# Designing a nanobody against melanoma-derived growth regulatory protein

The target is human melanoma-derived growth regulatory protein.

Target sequence: GPMPKLADRKLCADQECSHPISMAVALQDYMAPDCRFLTIHRGQVVYVFSKLKGRGRLFWGGSVQGDYYGDLAARLGYFPSSIVREDQTLKPGKVDVKTDKWDFYCQ

Starting nanobody: EVQLLESGGGEVQPGGSLRLSCAASGFTVSTNFVSWYRQAPGKQREWVSVIQPDGSTSYAESVKGRFTISRDNAKNTLYLQMSSLRAEDTAVYYCARMSMRGLSLRAGSWGQGTLVTVKP

Modelled complex:
Amino acid sequence: GPMPKLADRKLCADQECSHPISMAVALQDYMAPDCRFLTIHRGQVVYVFSKLKGRGRLFWGGSVQGDYYGDLAARLGYFPSSIVREDQTLKPGKVDVKTDKWDFYCQ
Amino acid sequence: EVQLLESGGGEVQPGGSLRLSCAASGFTVSTNFVSWYRQAPGKQREWVSVIQPDGSTSYAESVKGRFTISRDNAKNTLYLQMSSLRAEDTAVYYCARMSMRGLSLRAGSWGQGTLVTVKP
């Protein structure tokens, strides 16, 4: 169902936020507090797709490498930027994009 | 503008091989998630394979060991090498750029498709 927005705007590598910005490595575990967020374990590689702005600026959106489930592809979710280290930039996240309800819609 | 153009389809005998190509423009294949899908007559489009930016690959169970996804970064082109083809592989094959929709990475941009027919 609908969930509260974490931010009104985000930075992405393209307008659709479909190009990953970077690959990062998790420095510590993070347990998702609800379905908007991504559970991450120390040592996992994360593809970063978006970096939230404003009130949500401490969170990035992405997926754990290798979490591909056939035609549904990898699940995305938000996580604190402080728990990862970006190891490789793929395309700088310089495109400012307005978020919508689907960016935080989950089950 | 994102464009994807599949080619290399055709008729082939059972046990034969084909190599499909997908020329991409408007995005970089090597740093995106890119996939192959297929649609058999009267059926829903189904996922076949994906290659991730780090080069790791995954396959639907029905094609494992027979199909290989790859890319040529200099040509910005995605490939699907198909071997040991069977009648049930007959379908229109599509390449796709994966896009974020909601909290899922799903096919967002599609090519026009290329027909593969495996004759009985």

All structures and binding effects here are computed predictions that experiments would have to confirm.

## 1. T31I/M100R

T31I/M100R (numbered sequentially along the chain) outperforms the starting design in silico and becomes the incumbent. In CDR1, Ile31 gives up threonine's hydrogen bond to target His19 but reaches target Leu90 and Lys91. In CDR3, Arg100 keeps methionine's contacts with target Cys17, Ser18 and Leu76, leaves Phe49, and adds a salt bridge to Asp103 and a hydrogen bond to the Glu16 backbone. These polar bonds plausibly outweigh repulsion from nearby target Lys10, though either change could supply the gain.

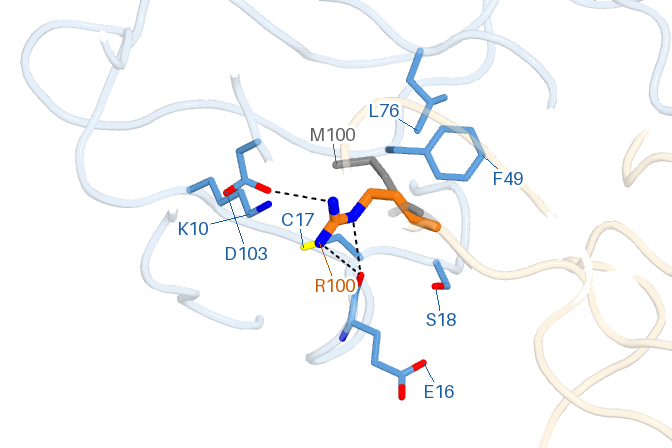
M100R beside target Lys10, Glu16 and Asp103, with the old side chain gray, the new one orange and target residues blue. Dashes in these pictures mark polar contacts in a single prediction; a bond that most other predictions lack is treated as absent in the text.

## 2. P53V/R100Y

P53V/R100Y underperforms the incumbent by a wide margin in silico. It removes Arg100's salt bridge and the rigid CDR2 proline that rests against target Tyr47 and Leu90. The mutant cannot be placed reliably on the target, so there are no new contacts to interpret.

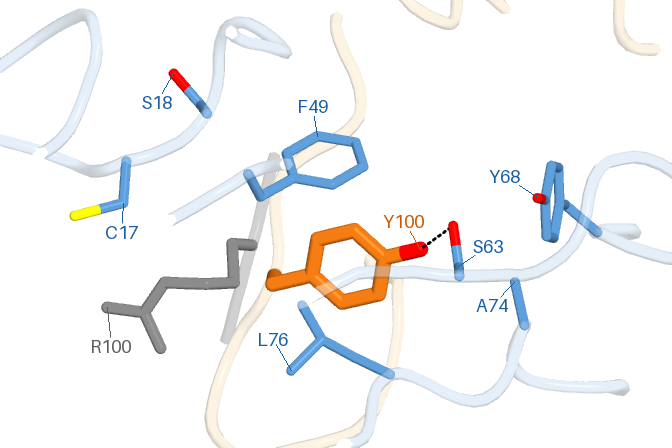
R100Y with target Cys17, Ser18, Phe49 and Leu76.

## 3. F27L/R100Y

F27L/R100Y also underperforms badly in silico. Position 27 in CDR1 makes no lasting target contact with either side chain, which points toward position 100, although an effect on CDR1's shape is possible. Tyr100 lies against target Phe49, Arg75 and Leu76 and hydrogen-bonds to Ser63, apparently a poor exchange for arginine's links to target Glu16, Ser18 and Asp103.

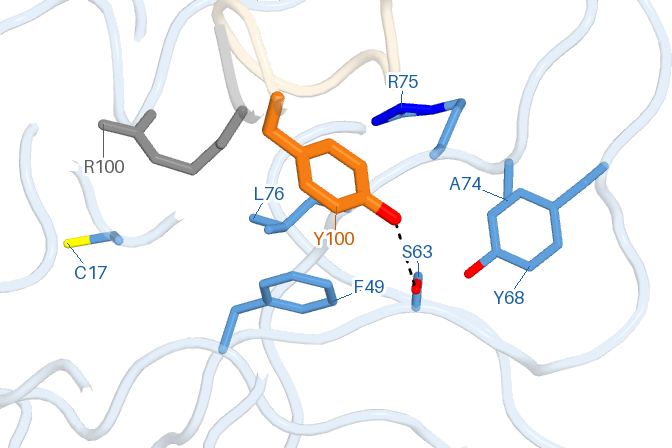
R100Y among target Phe49, Ser63, Arg75 and Leu76.

## 4. F33I/R100F/L103F

In silico, F33I/R100F/L103F severely underperforms the incumbent. It disturbs Arg100's polar network, Phe33's contact with target Pro20, Tyr47 and Phe49, and Leu103's seat on target Leu76, Tyr78 and Asp103. No dependable model of the complex emerges, and the blame cannot be divided.

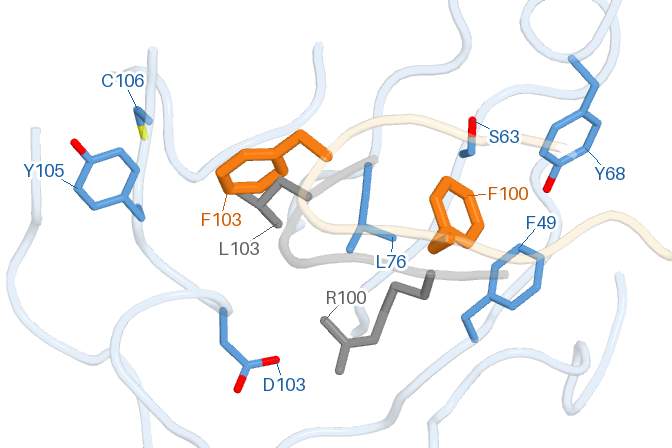
L103F and R100F with target Phe49, Leu76, Asp103 and Tyr105.

## 5. D54G/L103F

The D54G/L103F mutant underperforms in silico. Glycine in CDR2 forfeits Asp54's hydrogen bonds to target Tyr47 and Gln65 and only grazes Met23. In CDR3, Phe103 keeps the backbone pairing with target Leu76 and spreads farther than leucine, reaching target Arg36, Phe104 and Cys106, among others. The emptied position 54 is a likely cost, which the broader ring contact does not repay.

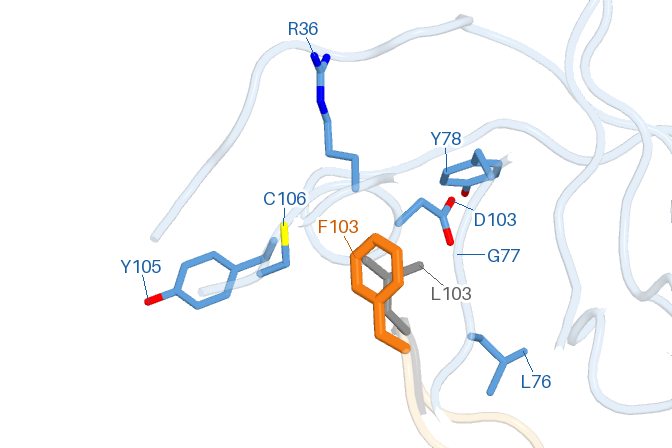
L103F with target Arg36, Leu76, Tyr78 and Cys106.

## 6. P53W/R100W

With P53W/R100W, the design underperforms heavily in silico. Trp53 retains proline's contacts with target Tyr47 and Leu90, adding Met23 and a hydrogen bond to Tyr47, but binder Phe33 loses that tyrosine. Trp100, like Tyr100, settles against target Phe49 and Arg75 without arginine's polar bonds. The repetition suggests that an aromatic ring is the wrong chemistry at position 100.

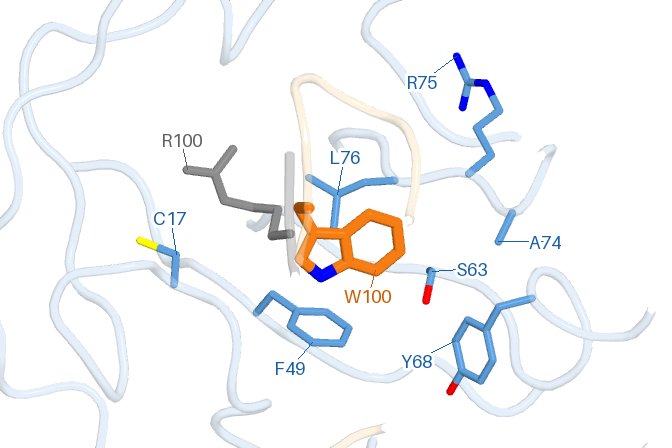
R100W near target Phe49, Ser63, Arg75 and Leu76.

## 7. D54M/S104L

D54M/S104L outperforms the incumbent in silico, and both changes carry forward. Met54 trades aspartate's side-chain hydrogen bonds for packing across target Met23, Tyr47 and Gln88, while binder Ser56 picks up the bond to target Gln65. In CDR3, Leu104 reaches target Leu72, whereas serine only skimmed the surface. Both changes put hydrophobic side chains against hydrophobic partners, a reasonable source of the gain, though their shares are unknown.

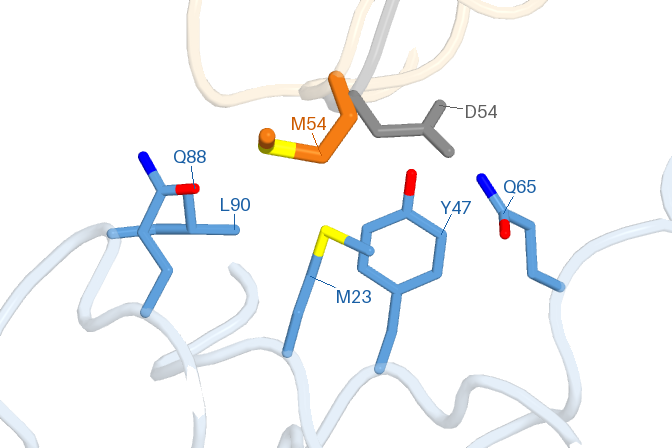
D54M with target Met23, Tyr47, Gln65 and Gln88.

## 8. M54Y/R97K/L103F

M54Y/R97K/L103F greatly underperforms the new incumbent in silico. Lys97 in CDR3 keeps the positive charge but loses Arg97's salt bridge to target Glu16, perhaps for want of reach. Tyr54 hydrogen-bonds to target Gln88 but leaves Tyr47, and Phe103 again spreads widely. The lost bridge and the lost Tyr47 contact are both plausible causes.

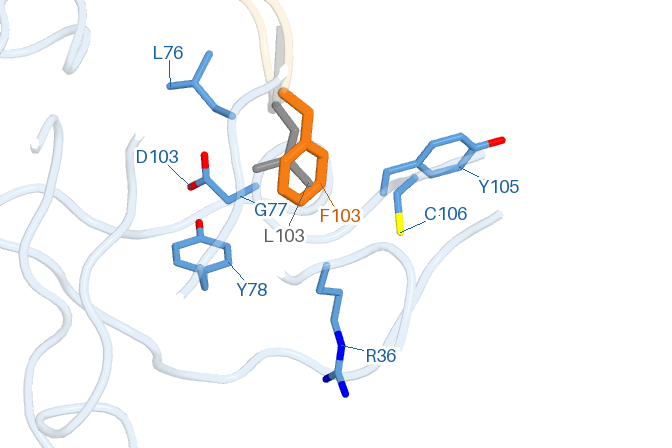
L103F beside target Arg36, Gly77, Tyr78 and Tyr105.

## 9. Q52E/M98L

Q52E/M98L roughly ties in silico, so the incumbent stays. In CDR2, Glu52 keeps glutamine's hydrogen bond to target Tyr47 and adds others to Gln65, Tyr68 and the Gly66 backbone. In CDR3, Leu98 loses methionine's contact with target Ala73, and binder Leu105 loses its backbone bond to the same residue. Gains in one loop may cancel losses in the other.

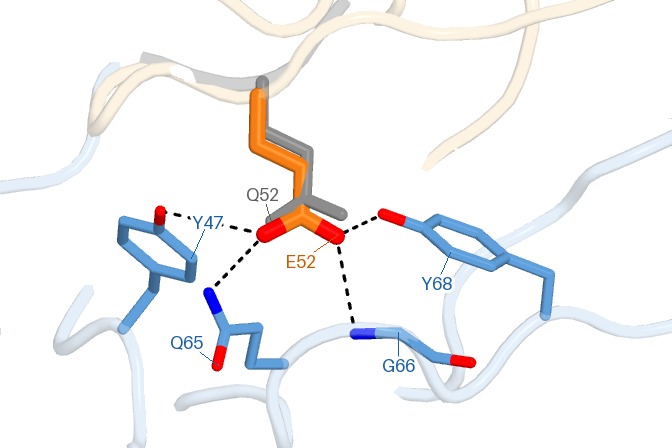
Q52E with target Tyr47, Gln65, Gly66 and Tyr68.

## 10. R97H/S99Y/G102M

The CDR3 mutant R97H/S99Y/G102M underperforms sharply in silico. Met102 gains packing against target Trp102 and Tyr105 that glycine could not offer, while Tyr99, replacing a barely engaged serine, finds no consistent partner. His97 loses the salt bridge to target Glu16. That loss is shared with the Lys97 mutant and is a leading suspect, though replacing a glycine could also strain the loop.

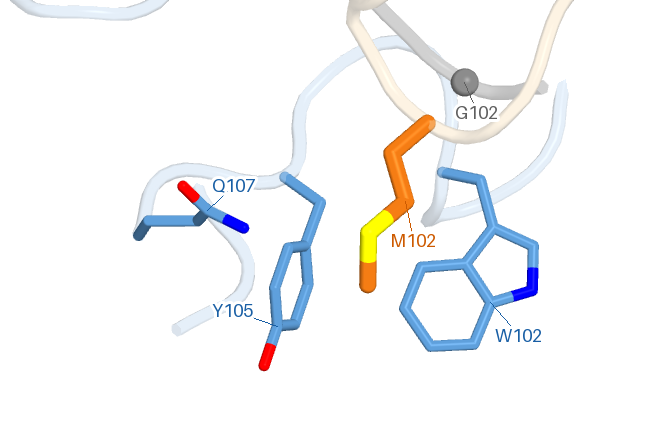
G102M near target Trp102, Tyr105 and Gln107.

## 11. F33Y/L103F

In silico, F33Y/L103F is about level with the incumbent and is not kept. Tyr33 holds target Tyr47 and Phe49 as phenylalanine does, exchanging Pro20 for Ala74. Phe103 again covers more surface than leucine, with no net benefit. Unless the two changes offset each other, Phe103 is tolerated, and its earlier mutants probably suffer from their other changes.

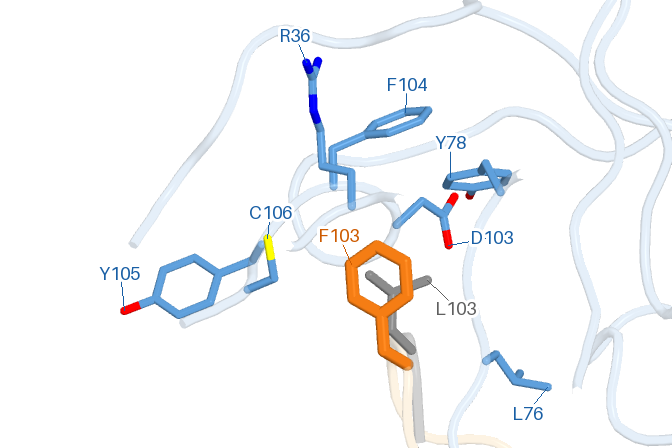
L103F among target Arg36, Leu76, Tyr78 and Phe104.

## 12. Q52V/L105I

Q52V/L105I probably underperforms in silico, and the incumbent stands. Val52 still touches target Tyr47 and Tyr68 but cannot make glutamine's hydrogen bond to Tyr47. In CDR3, Ile105 preserves leucine's packing against target Phe49 and backbone pairing with Ala73 and Ala74, and adds Leu76. If the drop is real, the missing polar group at position 52 is the likelier reason.

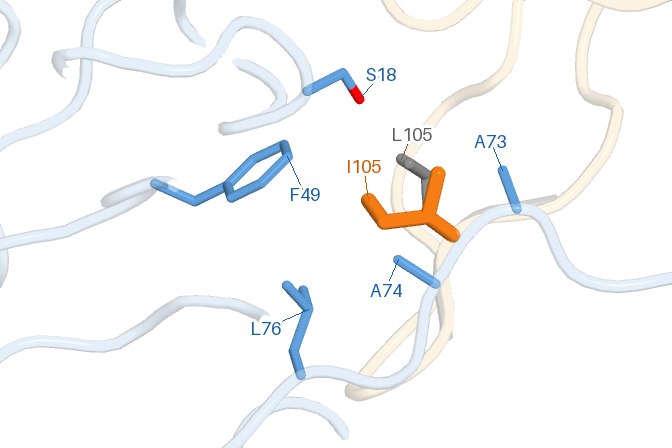
L105I with target Phe49, Ala73, Ala74 and Leu76.

## 13. L104S/R106L

L104S/R106L underperforms the incumbent in silico. Binder Leu104 and Arg106 both lean on target Leu72, and neither replacement does: Ser104 hardly reaches the target, and Leu106 shifts to target Ala73. This suggests that covering Leu72 matters, without showing which binder position matters more.

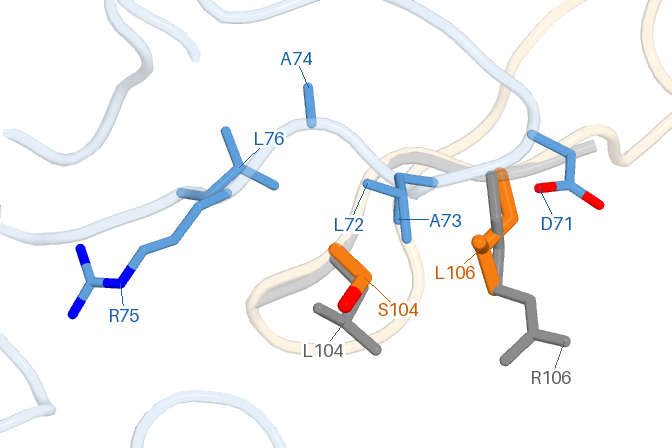
L104S and R106L along target Leu72, Ala73, Ala74 and Leu76.

## 14. N32H/Q52E/S99T

By a slight margin, N32H/Q52E/S99T outperforms the incumbent in silico and replaces it. His32 in CDR1 rests against target His19, which asparagine only brushed. Glu52 keeps the hydrogen bond to target Tyr47 and adds Gln65 and Tyr69, this time with binder Met98 intact. Thr99 is as peripheral as serine was. The contacts favor positions 32 and 52 as the explanation, but neither is tested alone.

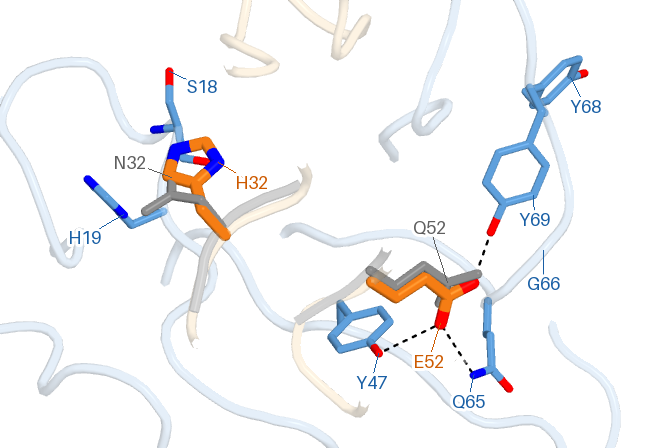
Q52E and N32H with target His19, Tyr47, Gln65 and Tyr69.

## 15. M98L/L104T

M98L/L104T underperforms in silico and is dropped. Leu98 moves from target Ala73 to Tyr69, and the smaller, more polar Thr104 leaves target Leu72 for Ala73. Binder Arg97 also loses its salt bridge, and binder Leu105 its backbone bond to target Ala73. Both Leu98 mutants lose that backbone bond, hinting that methionine helps seat CDR3.

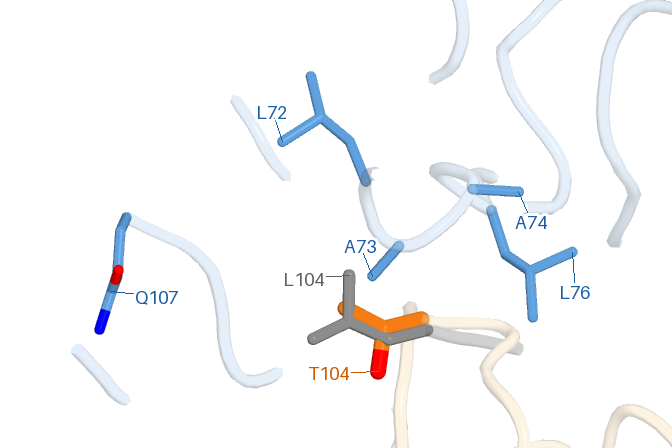
L104T beside target Leu72, Ala73 and Ala74.

## The final design

The best design is mutant 14, which carries T31I/N32H/Q52E/D54M/S99T/M100R/S104L. It far outperforms the start in silico, and its interface is confidently predicted.

Final sequence: EVQLLESGGGEVQPGGSLRLSCAASGFTVSIHFVSWYRQAPGKQREWVSVIEPMGSTSYAESVKGRFTISRDNAKNTLYLQMSSLRAEDTAVYYCARMTRRGLLLRAGSWGQGTLVTVKP

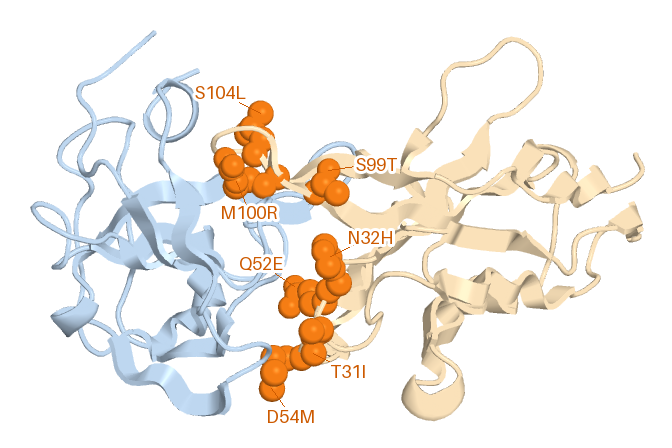
The final complex, with the target pale blue, the binder pale orange and side chains that differ from the start as orange spheres.

## What this target wants

The predictions favor a CDR3 that pairs its backbone with target Ala73, Ala74 and Leu76 through binder Leu103 and Leu105. Around that pairing, they favor Leu104 and Arg106 over target Leu72, Met98 on target Ala73, and arginines at 97 and 100 bridging to target Glu16 and Asp103, respectively.

Target Tyr47 is the other center, surrounded by an aromatic at binder position 33, a hydrogen-bonding glutamate or glutamine at 52, proline at 53 and a flexible hydrophobic methionine at 54. In CDR1, Ile31 covers target Leu90 and Lys91, and His32 meets target His19.

The predictions disfavor aromatics at binder position 100, lysine or histidine at 97, glycine at 54, small polar residues at 104 and probably valine at 52. A larger ring at 103 brings no evident gain. Every mutant combines changes, so these preferences for single positions remain inferences.